# Editing an antibody Fv against arginine decarboxylase

The target is arginine decarboxylase from Enterobacteriaceae, possibly a single domain of it: MIESLIHSGEPLGLEAGSKAELMAVLAHAGMTRSVIVCNGYKDREYIRLALIGEKMGHKVYLVIEKMSEIAIVLDEAERLNVVPRLGVRARLASQGSG

The starting Fv, numbered sequentially along each chain: VH: EVQLVESGGGLVQPGGSLRLSCATSGYTFDDYKMHWMRQAPGKGLEWVAGIVTDGGTTSYADSVKGRFTISVDKSKNTLYLQMNSLRAEDTAVYYCAREDTLYDDGAPIGFAVWGQGTLVTVSS VL: DIQMTQSPSSLSASVGDRVTITCRASQDIFDVLNWYQQKPGKAPKLLIYYADNLQSGVPSRFSGSGSGTDYTLTISSLQPEDFATYYCQQRLQKPWTFGAGTKVEIK

Here is the predicted structure of the unmutated complex.
């Protein structure tokens, strides 16, 4: 099952903008169950690391930057037997940007 | 040169069993997920089951859960569908299909390679 | 499950006509939608993936568009080989559901 997440400005927890940042975030969080938000362009390796974080017990949200990322997330989630968490950026009614 | 060839269809009574095979060639079997689709005569397409060929994760449509089992034999590059407790509504042409990917990033794109299909008729 | 509502169920058209076929999902599918063509007695042929990307070898008269819940397949100038049944399919979540099909017939 796939979860969708839209937020209007509340911090969700730890944030990563790259695979390297996600490695640092996972090392920092250790075994403490954390909410982790993954931003930035995502290749397969970044997506796989995020889903390993989910398998470790974190709540890891993959913020979609382009539609091809969705297909890779679904593929890797099935291979790892985890339920992925997809996020979209909130948009303000006053034409803010996300 | 990629080929998928289904076999094992036929006429069976309600409550009976059949095993479908899909022989594959022309590619590295373990690199791709494999699926069964079906199409009842004069009707639309339905996804039936899927398998991650390396790792064995399986999935099923609700209409076949508990009755059908998807499996692979990697040494033979062959996909199977074991169909038990068959019902009249299972009458269809069954297709095997490979879940294909984009060349550059490996993203799955859907079903570009299909077999020719095998007919299963469930009738008393 | 995600329901796919495809319309029309059939249409009649002449060679050279512009044909549009629509598909509506019961929830946002984030462009994870494919279009297939099927001729009688044949396996389906993939035309379009991710809503608007042409599969290799598919003529440019085919195009896809849409987002969210509403998607469209367009054939800009219908050719004799295009008389077939067309299906959409969502691939966001299993079960991967197809539309009921649109049969394009010669007028």
């Amino acid at each position: 099952m796939i979860e969708s997440l839209i937020h209007s400005g509340e911090p969700l927890g730890l944030e990563a903008g790259s695979k390297a940042e996600l490695m640092a975030v996972l090392a920092h969080a250790g075994m403490t169950r954390s909410v982790i938000v993954c931003n930035g362009y995502k290749d397969r390796e970044y997506i796989r690391l995020a889903l390993i974080g989910e398998k470790m017990g974190h709540k890891v949200y993959l913020v979609i930057e382009k539609m091809s990322e969705i297909a890779i997330v679904l593929d890797e989630a099935e291979r790892l037997n985890v339920v992925p968490r997809l996020g979209v950026r909130a948009r303000l009614a006053s034409q803010g940007s996300g | 040169e990629v080929q998928l060839v289904e076999s094992g269809g036929g006429l069976v009574q309600p409550g009976g069993s059949l095993r479908l095979s899909c022989a594959t060639s022309g590619y590295t079997f373990d690199d791709y997920k494999m699926h069964w689709m079906r199409q009842a005569p004069g009707k639309g397409l339905e996804w039936v089951a899927g398998i991650v060929t390396d790792g064995g994760t399986t999935s099923y449509a609700d209409s076949v859960k508990g009755r059908f089992t998807i499996s692979v034999d990697k040494s033979k590059n062959t996909l199977y569908l074991q169909m038990n407790s068959l019902r009249a509504e299972d009458t269809a042409v069954y297709y095997c299909a490979r879940e294909d990917t984009l060349y550059d990033d490996g993203a799955p794109i859907g079903f570009a390679v299909w077999g020719q299909g095998t007919l299963v008729t469930v009738s008393s | 499950d995600i329901q796919m509502t495809q319309s029309p169920s059939s249409l009649s058209a002449s060679v050279g006509d512009r044909v549009t076929i629509t598909c509506r999902a019961s929830q946002d599918i984030f462009d994870v939608l494919n279009w297939y063509q099927q001729k009688p007695g044949k396996a389906p042929k993939l035309l379009i993936y991710y809503a608007d990307n042409l599969q290799s070898g598919v003529p440019s008269r085919f195009s896809g568009s849409g987002s969210g819940t509403d998607y469209t397949l367009t054939i800009s100038s219908l050719q004799p080989e295009d008389f077939a049944t067309y299906y959409c399919q969502q691939r966001l979540q299993k079960p991967w559901t197809f539309g009921a099909g649109t049969k394009v017939e010669i007028k």

All structures and effects on binding here are computed, not measured.

## Trial 1: heavy G106I

Heavy G106 lies in CDR-H3 of the starting design, our first reference, which the modelling cannot place reliably on the target. Binding-wise, the G106I variant is predicted to be impaired. Its placement is also uncertain, so contacts offer no explanation.

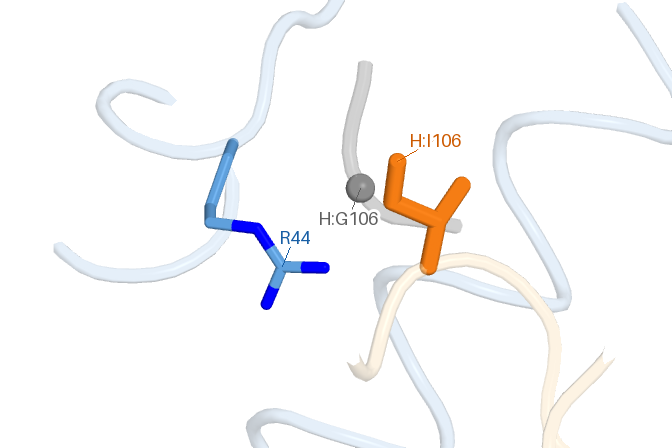
Heavy G106I near target R44, with the old side chain gray, the new one orange and target residues blue. Dashes in these pictures mark polar contacts in a single prediction; the discussion ignores those that don't recur across predictions.

## Trial 2: light Y50W

Light Y50, in CDR-L2, has no contacts that can be assigned yet. Here is the call for Y50W: predicted binding is up. The Fv now docks credibly, with W50 against target S68 and A71. The broad indole probably covers these small helical residues well. The variant becomes the reference.

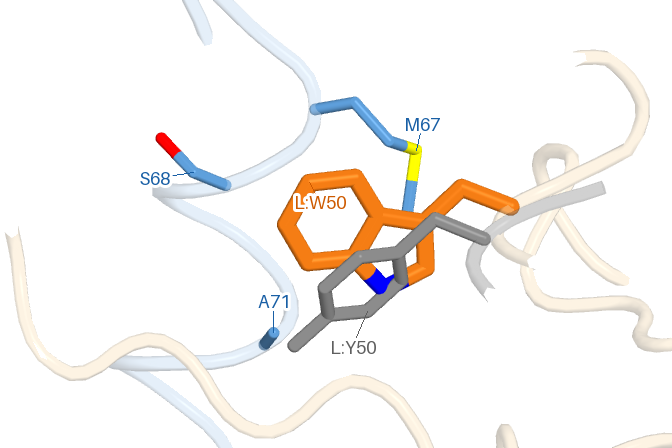
Light Y50W with target M67, S68 and A71.

## Trial 3: heavy P108T

Heavy P108, in CDR-H3, rests on target A71 and D75. With P108T, the expected affinity falls sharply. The Fv no longer has a well-defined position. Proline restricts its own backbone, and threonine may let the loop lose its shape.

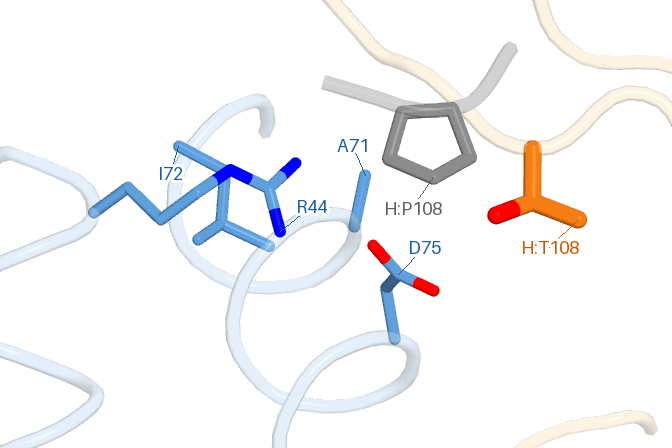
Heavy P108T with target R44, A71, I72 and D75.

## Trial 4: light D52H+R91M

Light D52, in CDR-L2, makes no consistent contact, while light R91, in CDR-L3, grazes target L74. Of the reference and this variant, the better predicted binder is the reference. The docking becomes uncertain, and the two edits cannot be judged separately.

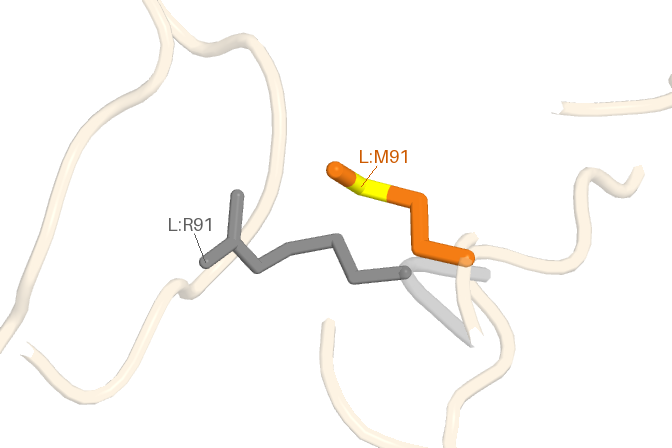
Light R91M, with no target residue close enough to draw.

## Trial 5: light V32Q

Light V32, in CDR-L1, only brushes target I70. The V32Q variant shows improved binding in the prediction. Q32 lies against I70 and hydrogen-bonds to the backbone of target M67. Glutamine's extra reach and terminal amide likely supply what valine could not. The edit is carried forward.

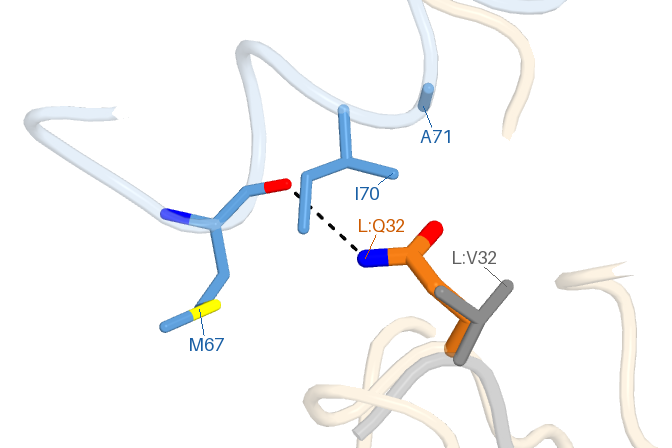
Light V32Q with target M67, I70 and A71.

## Trial 6: heavy V52F

Heavy V52, in CDR-H2, leans on target E78. The computed call for V52F is that binding is up, and the edit joins the reference.

The ring spans target D75, E78 and R79, probably using the carbon portions of these charged side chains as a packing surface. Heavy D54 gains a salt bridge to R79, and heavy S59 and D105 gain hydrogen bonds to target E78 and S68, respectively. Heavy K33 gives up contacts with E78 and the D75 backbone but escapes the like charge of R79.

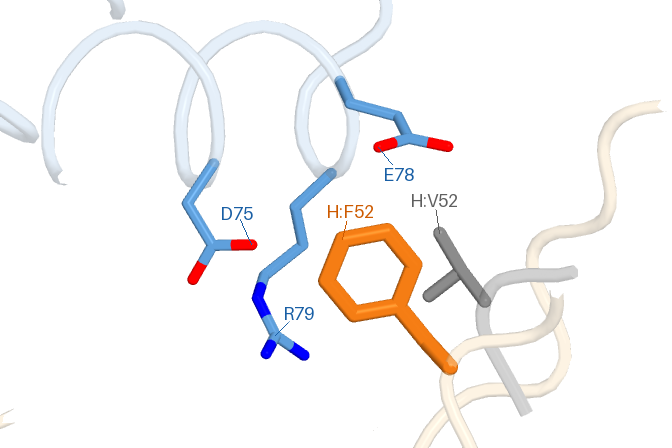
Heavy V52F with target D75, E78 and R79.

## Trial 7: heavy P108L

Heavy P108 sits against target A71 and D75. With P108L, modelled affinity drops steeply. As with threonine, no dependable docking remains. Since neither a polar nor a hydrophobic replacement serves, the compact, rigid ring itself seems to matter.

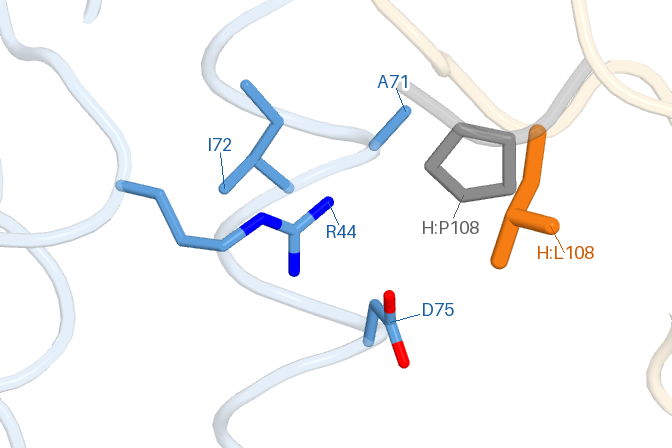
Heavy P108L with target R44, A71, I72 and D75.

## Trial 8: light R91N

Light R91 makes glancing contact with target L74. Between the reference and R91N, the prediction favors the reference. N91 still skims L74, and light Q32 and L92 now press on it, but heavy K33 loses a salt bridge it had formed with target D75. Arginine may act indirectly by supporting neighboring loops.

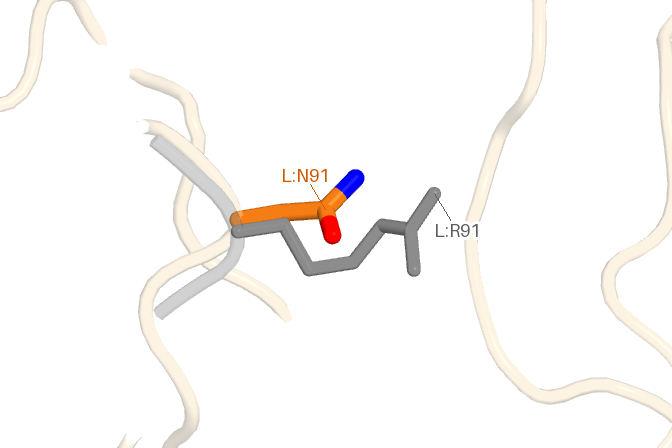
Light R91N, with no target residue near enough to show.

## Trial 9: heavy F52N

Heavy F52 covers target D75, E78 and R79. Predicted binding is impaired in the F52N variant. N52 only grazes R79, and both heavy S59 and light K94 lose contacts with E78. A small amide apparently cannot replace the ring's broad face, even on a charged surface.

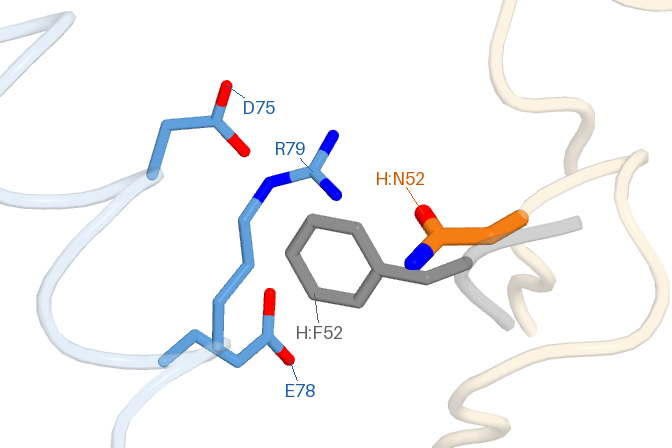
Heavy F52N with target D75, E78 and R79.

## Trial 10: light L92M

Light L92, in CDR-L3, contacts target I2. For L92M, the call is that predicted binding is about flat, so the reference stands. M92 brushes target I70, L74 and L86, while heavy D105 loses its packing against target I72. Several faint contacts seem worth no more than those surrendered.

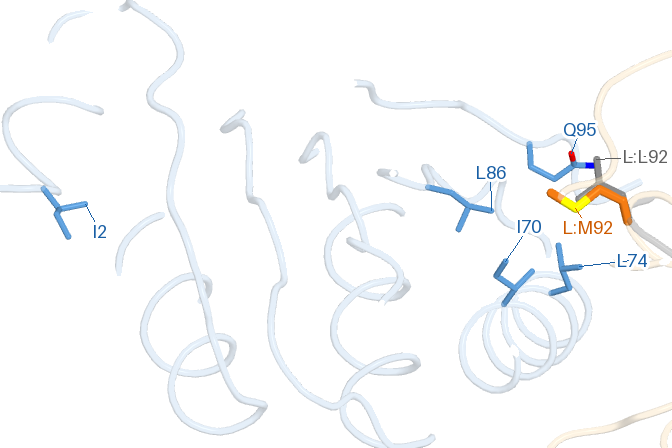
Light L92M with target I2, I70, L74, L86 and Q95.

## Trial 11: heavy F52T

The ring of heavy F52 lies across target D75, E78 and R79. With F52T, the expected affinity falls. T52 holds no lasting contact, and the hydrogen bond from heavy S59 to E78 disappears. Valine, asparagine and threonine all trail phenylalanine, suggesting that this position needs size and a flat surface.

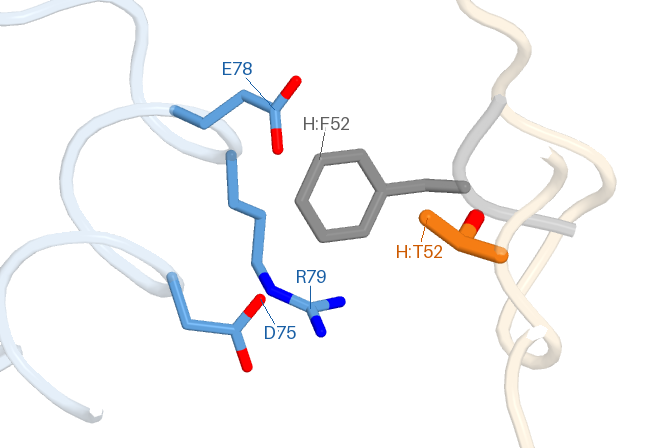
Heavy F52T with target D75, E78 and R79.

## Trial 12: heavy G106K

In the reference, heavy G106 hydrogen-bonds through its backbone to target R44. Of the reference and G106K, neither is clearly the better predicted binder, and glycine stays. K106 keeps the same bond, which needs no particular side chain. Flexible lysine may fit more easily than branched isoleucine did, though that edit was made on a different design.

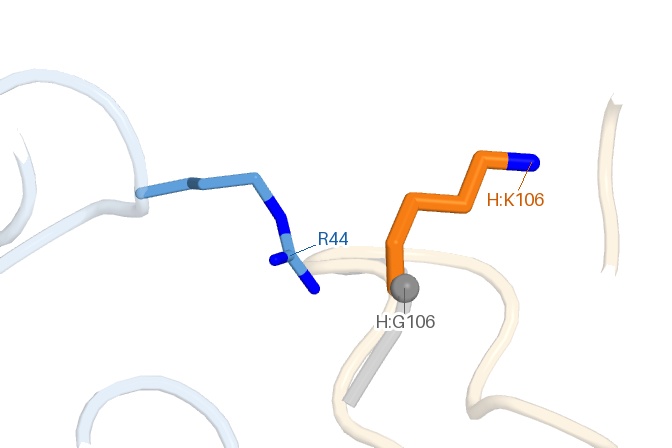
Heavy G106K with target R44.

## Trial 13: heavy G55V + light W50F

Heavy G55, in CDR-H2, has no regular target partner, and light W50 touches target M67, S68 and A71. Binding-wise, the double variant is predicted to be improved, and it becomes the reference.

V55 brushes target R79, while F50 keeps S68 and A71 but releases M67. Heavy D105 gains packing against target D43, a backbone-to-backbone hydrogen bond with R44 and a salt bridge with K66. Heavy S59 loses its bond to target E78, and light L92 and K94 lose packing against target I2 and E78, respectively. Firmer anchoring of CDR-H3 may outweigh these losses, but neither edit can be credited alone.

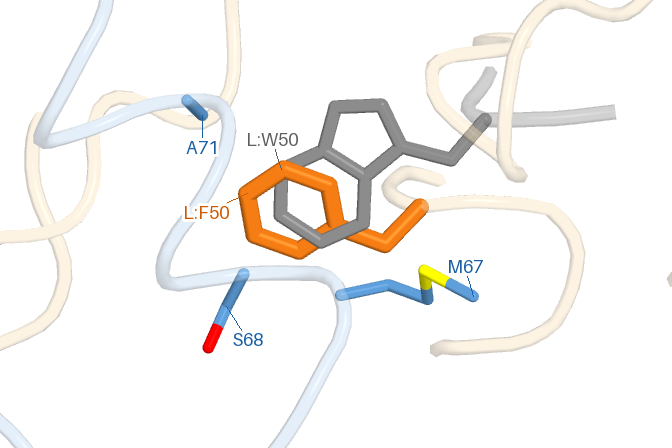
Light W50F with target M67, S68 and A71.

## Trial 14: heavy D54W

Heavy D54, in CDR-H2, forms a salt bridge with target R79. The call for D54W is that computed binding is down by a wide margin. W54 lies against R79 but cannot balance its charge. The lost ion pair is the likely cause, perhaps compounded by the added bulk.

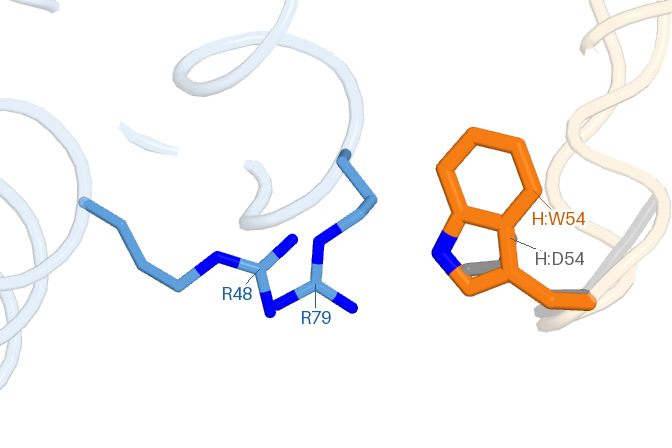
Heavy D54W with target R48 and R79.

## Trial 15: heavy K33S

Heavy K33, in CDR-H1, makes a salt bridge with target D75. With K33S, modelled affinity stays roughly where it was, and lysine is retained.

S33 makes no persistent contact, but light R91 now pairs with D75, which probably compensates. Heavy V55 and light K94 gain packing against target R79 and E78, respectively, while heavy G106 loses its bond to target R44 and heavy P108 leaves D75.

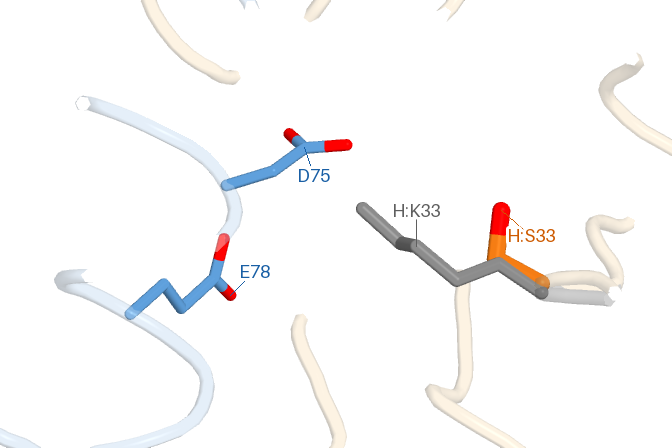
Heavy K33S with target D75 and E78.

## Trial 16: light F50G

Light F50 rests on target S68 and A71. Of the reference and F50G, the reference is expected to bind better. Glycine loses these contacts, heavy P108 leaves target D75, and light Q32 slips off target I70. Light R91, L92 and K94 gain contacts with target D75, L74 and E78, respectively, but these apparently cannot make up for the missing ring.

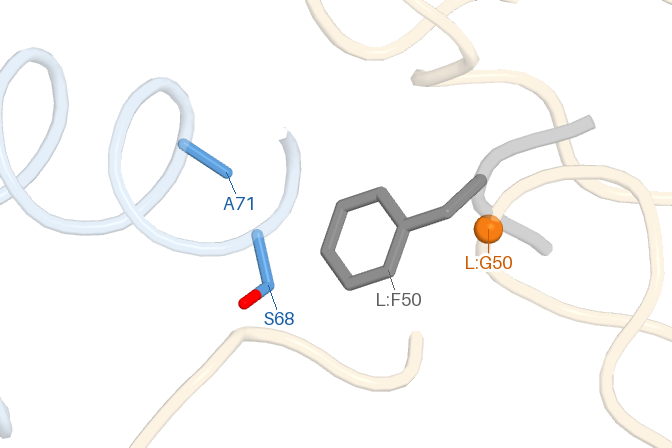
Light F50G with target S68 and A71.

## Trial 17: heavy D105H + light K94T

Heavy D105, in CDR-H3, touches target D43 and I72, hydrogen-bonds to R44 and S68, and pairs with K66. Light K94, in CDR-L3, forms a salt bridge with target E78. The double variant is impaired in predicted binding.

H105 keeps the packing and hydrogen bonds, but both salt bridges vanish. Light R91 gains a bridge to target D75, and light L92 meets target L74. The two lost ion pairs probably explain the decline, though their shares are unknown.

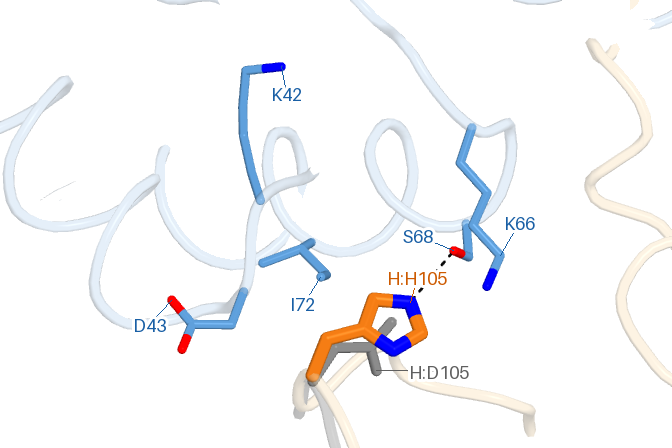
Heavy D105H with target K42, D43, K66, S68 and I72.

## The final design

The best design is the reference from trial 13, carrying heavy V52F+G55V and light V32Q+Y50F relative to the start. It is predicted to bind far better than the starting Fv, with moderate confidence in the modelled interface.

Its sequence is: VH: EVQLVESGGGLVQPGGSLRLSCATSGYTFDDYKMHWMRQAPGKGLEWVAGIFTDVGTTSYADSVKGRFTISVDKSKNTLYLQMNSLRAEDTAVYYCAREDTLYDDGAPIGFAVWGQGTLVTVSS VL: DIQMTQSPSSLSASVGDRVTITCRASQDIFDQLNWYQQKPGKAPKLLIYFADNLQSGVPSRFSGSGSGTDYTLTISSLQPEDFATYYCQQRLQKPWTFGAGTKVEIK

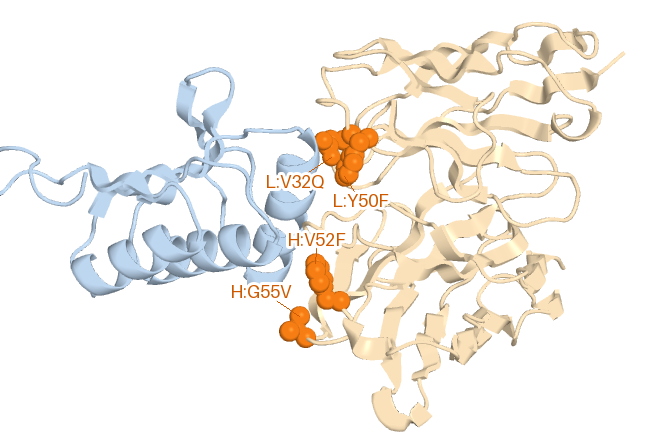
The final complex, with the target pale blue, the binder pale orange and side chains that differ from the start as orange spheres.

## What this target wants from a binder

The predictions favor covering the target's helical surface from M67 to R79 with rings: phenylalanine at heavy 52, proline at heavy 108, and phenylalanine or tryptophan, rather than tyrosine, at light 50. Glutamine at light 32 adds a hydrogen bond to the target backbone.

They also favor complementary charges. Aspartate at heavy 54, facing target R79, has the clearest support. Heavy D105 with target K66 and light K94 with target E78 are supported only jointly. Target D75 appears to accept either heavy K33 or light R91 as its partner.

Heavy K33S, heavy G106K and light L92M make little predicted difference. The changes to avoid are replacing heavy P108 or D54, shrinking heavy F52 or light F50, and giving up light R91 despite its slight direct contact.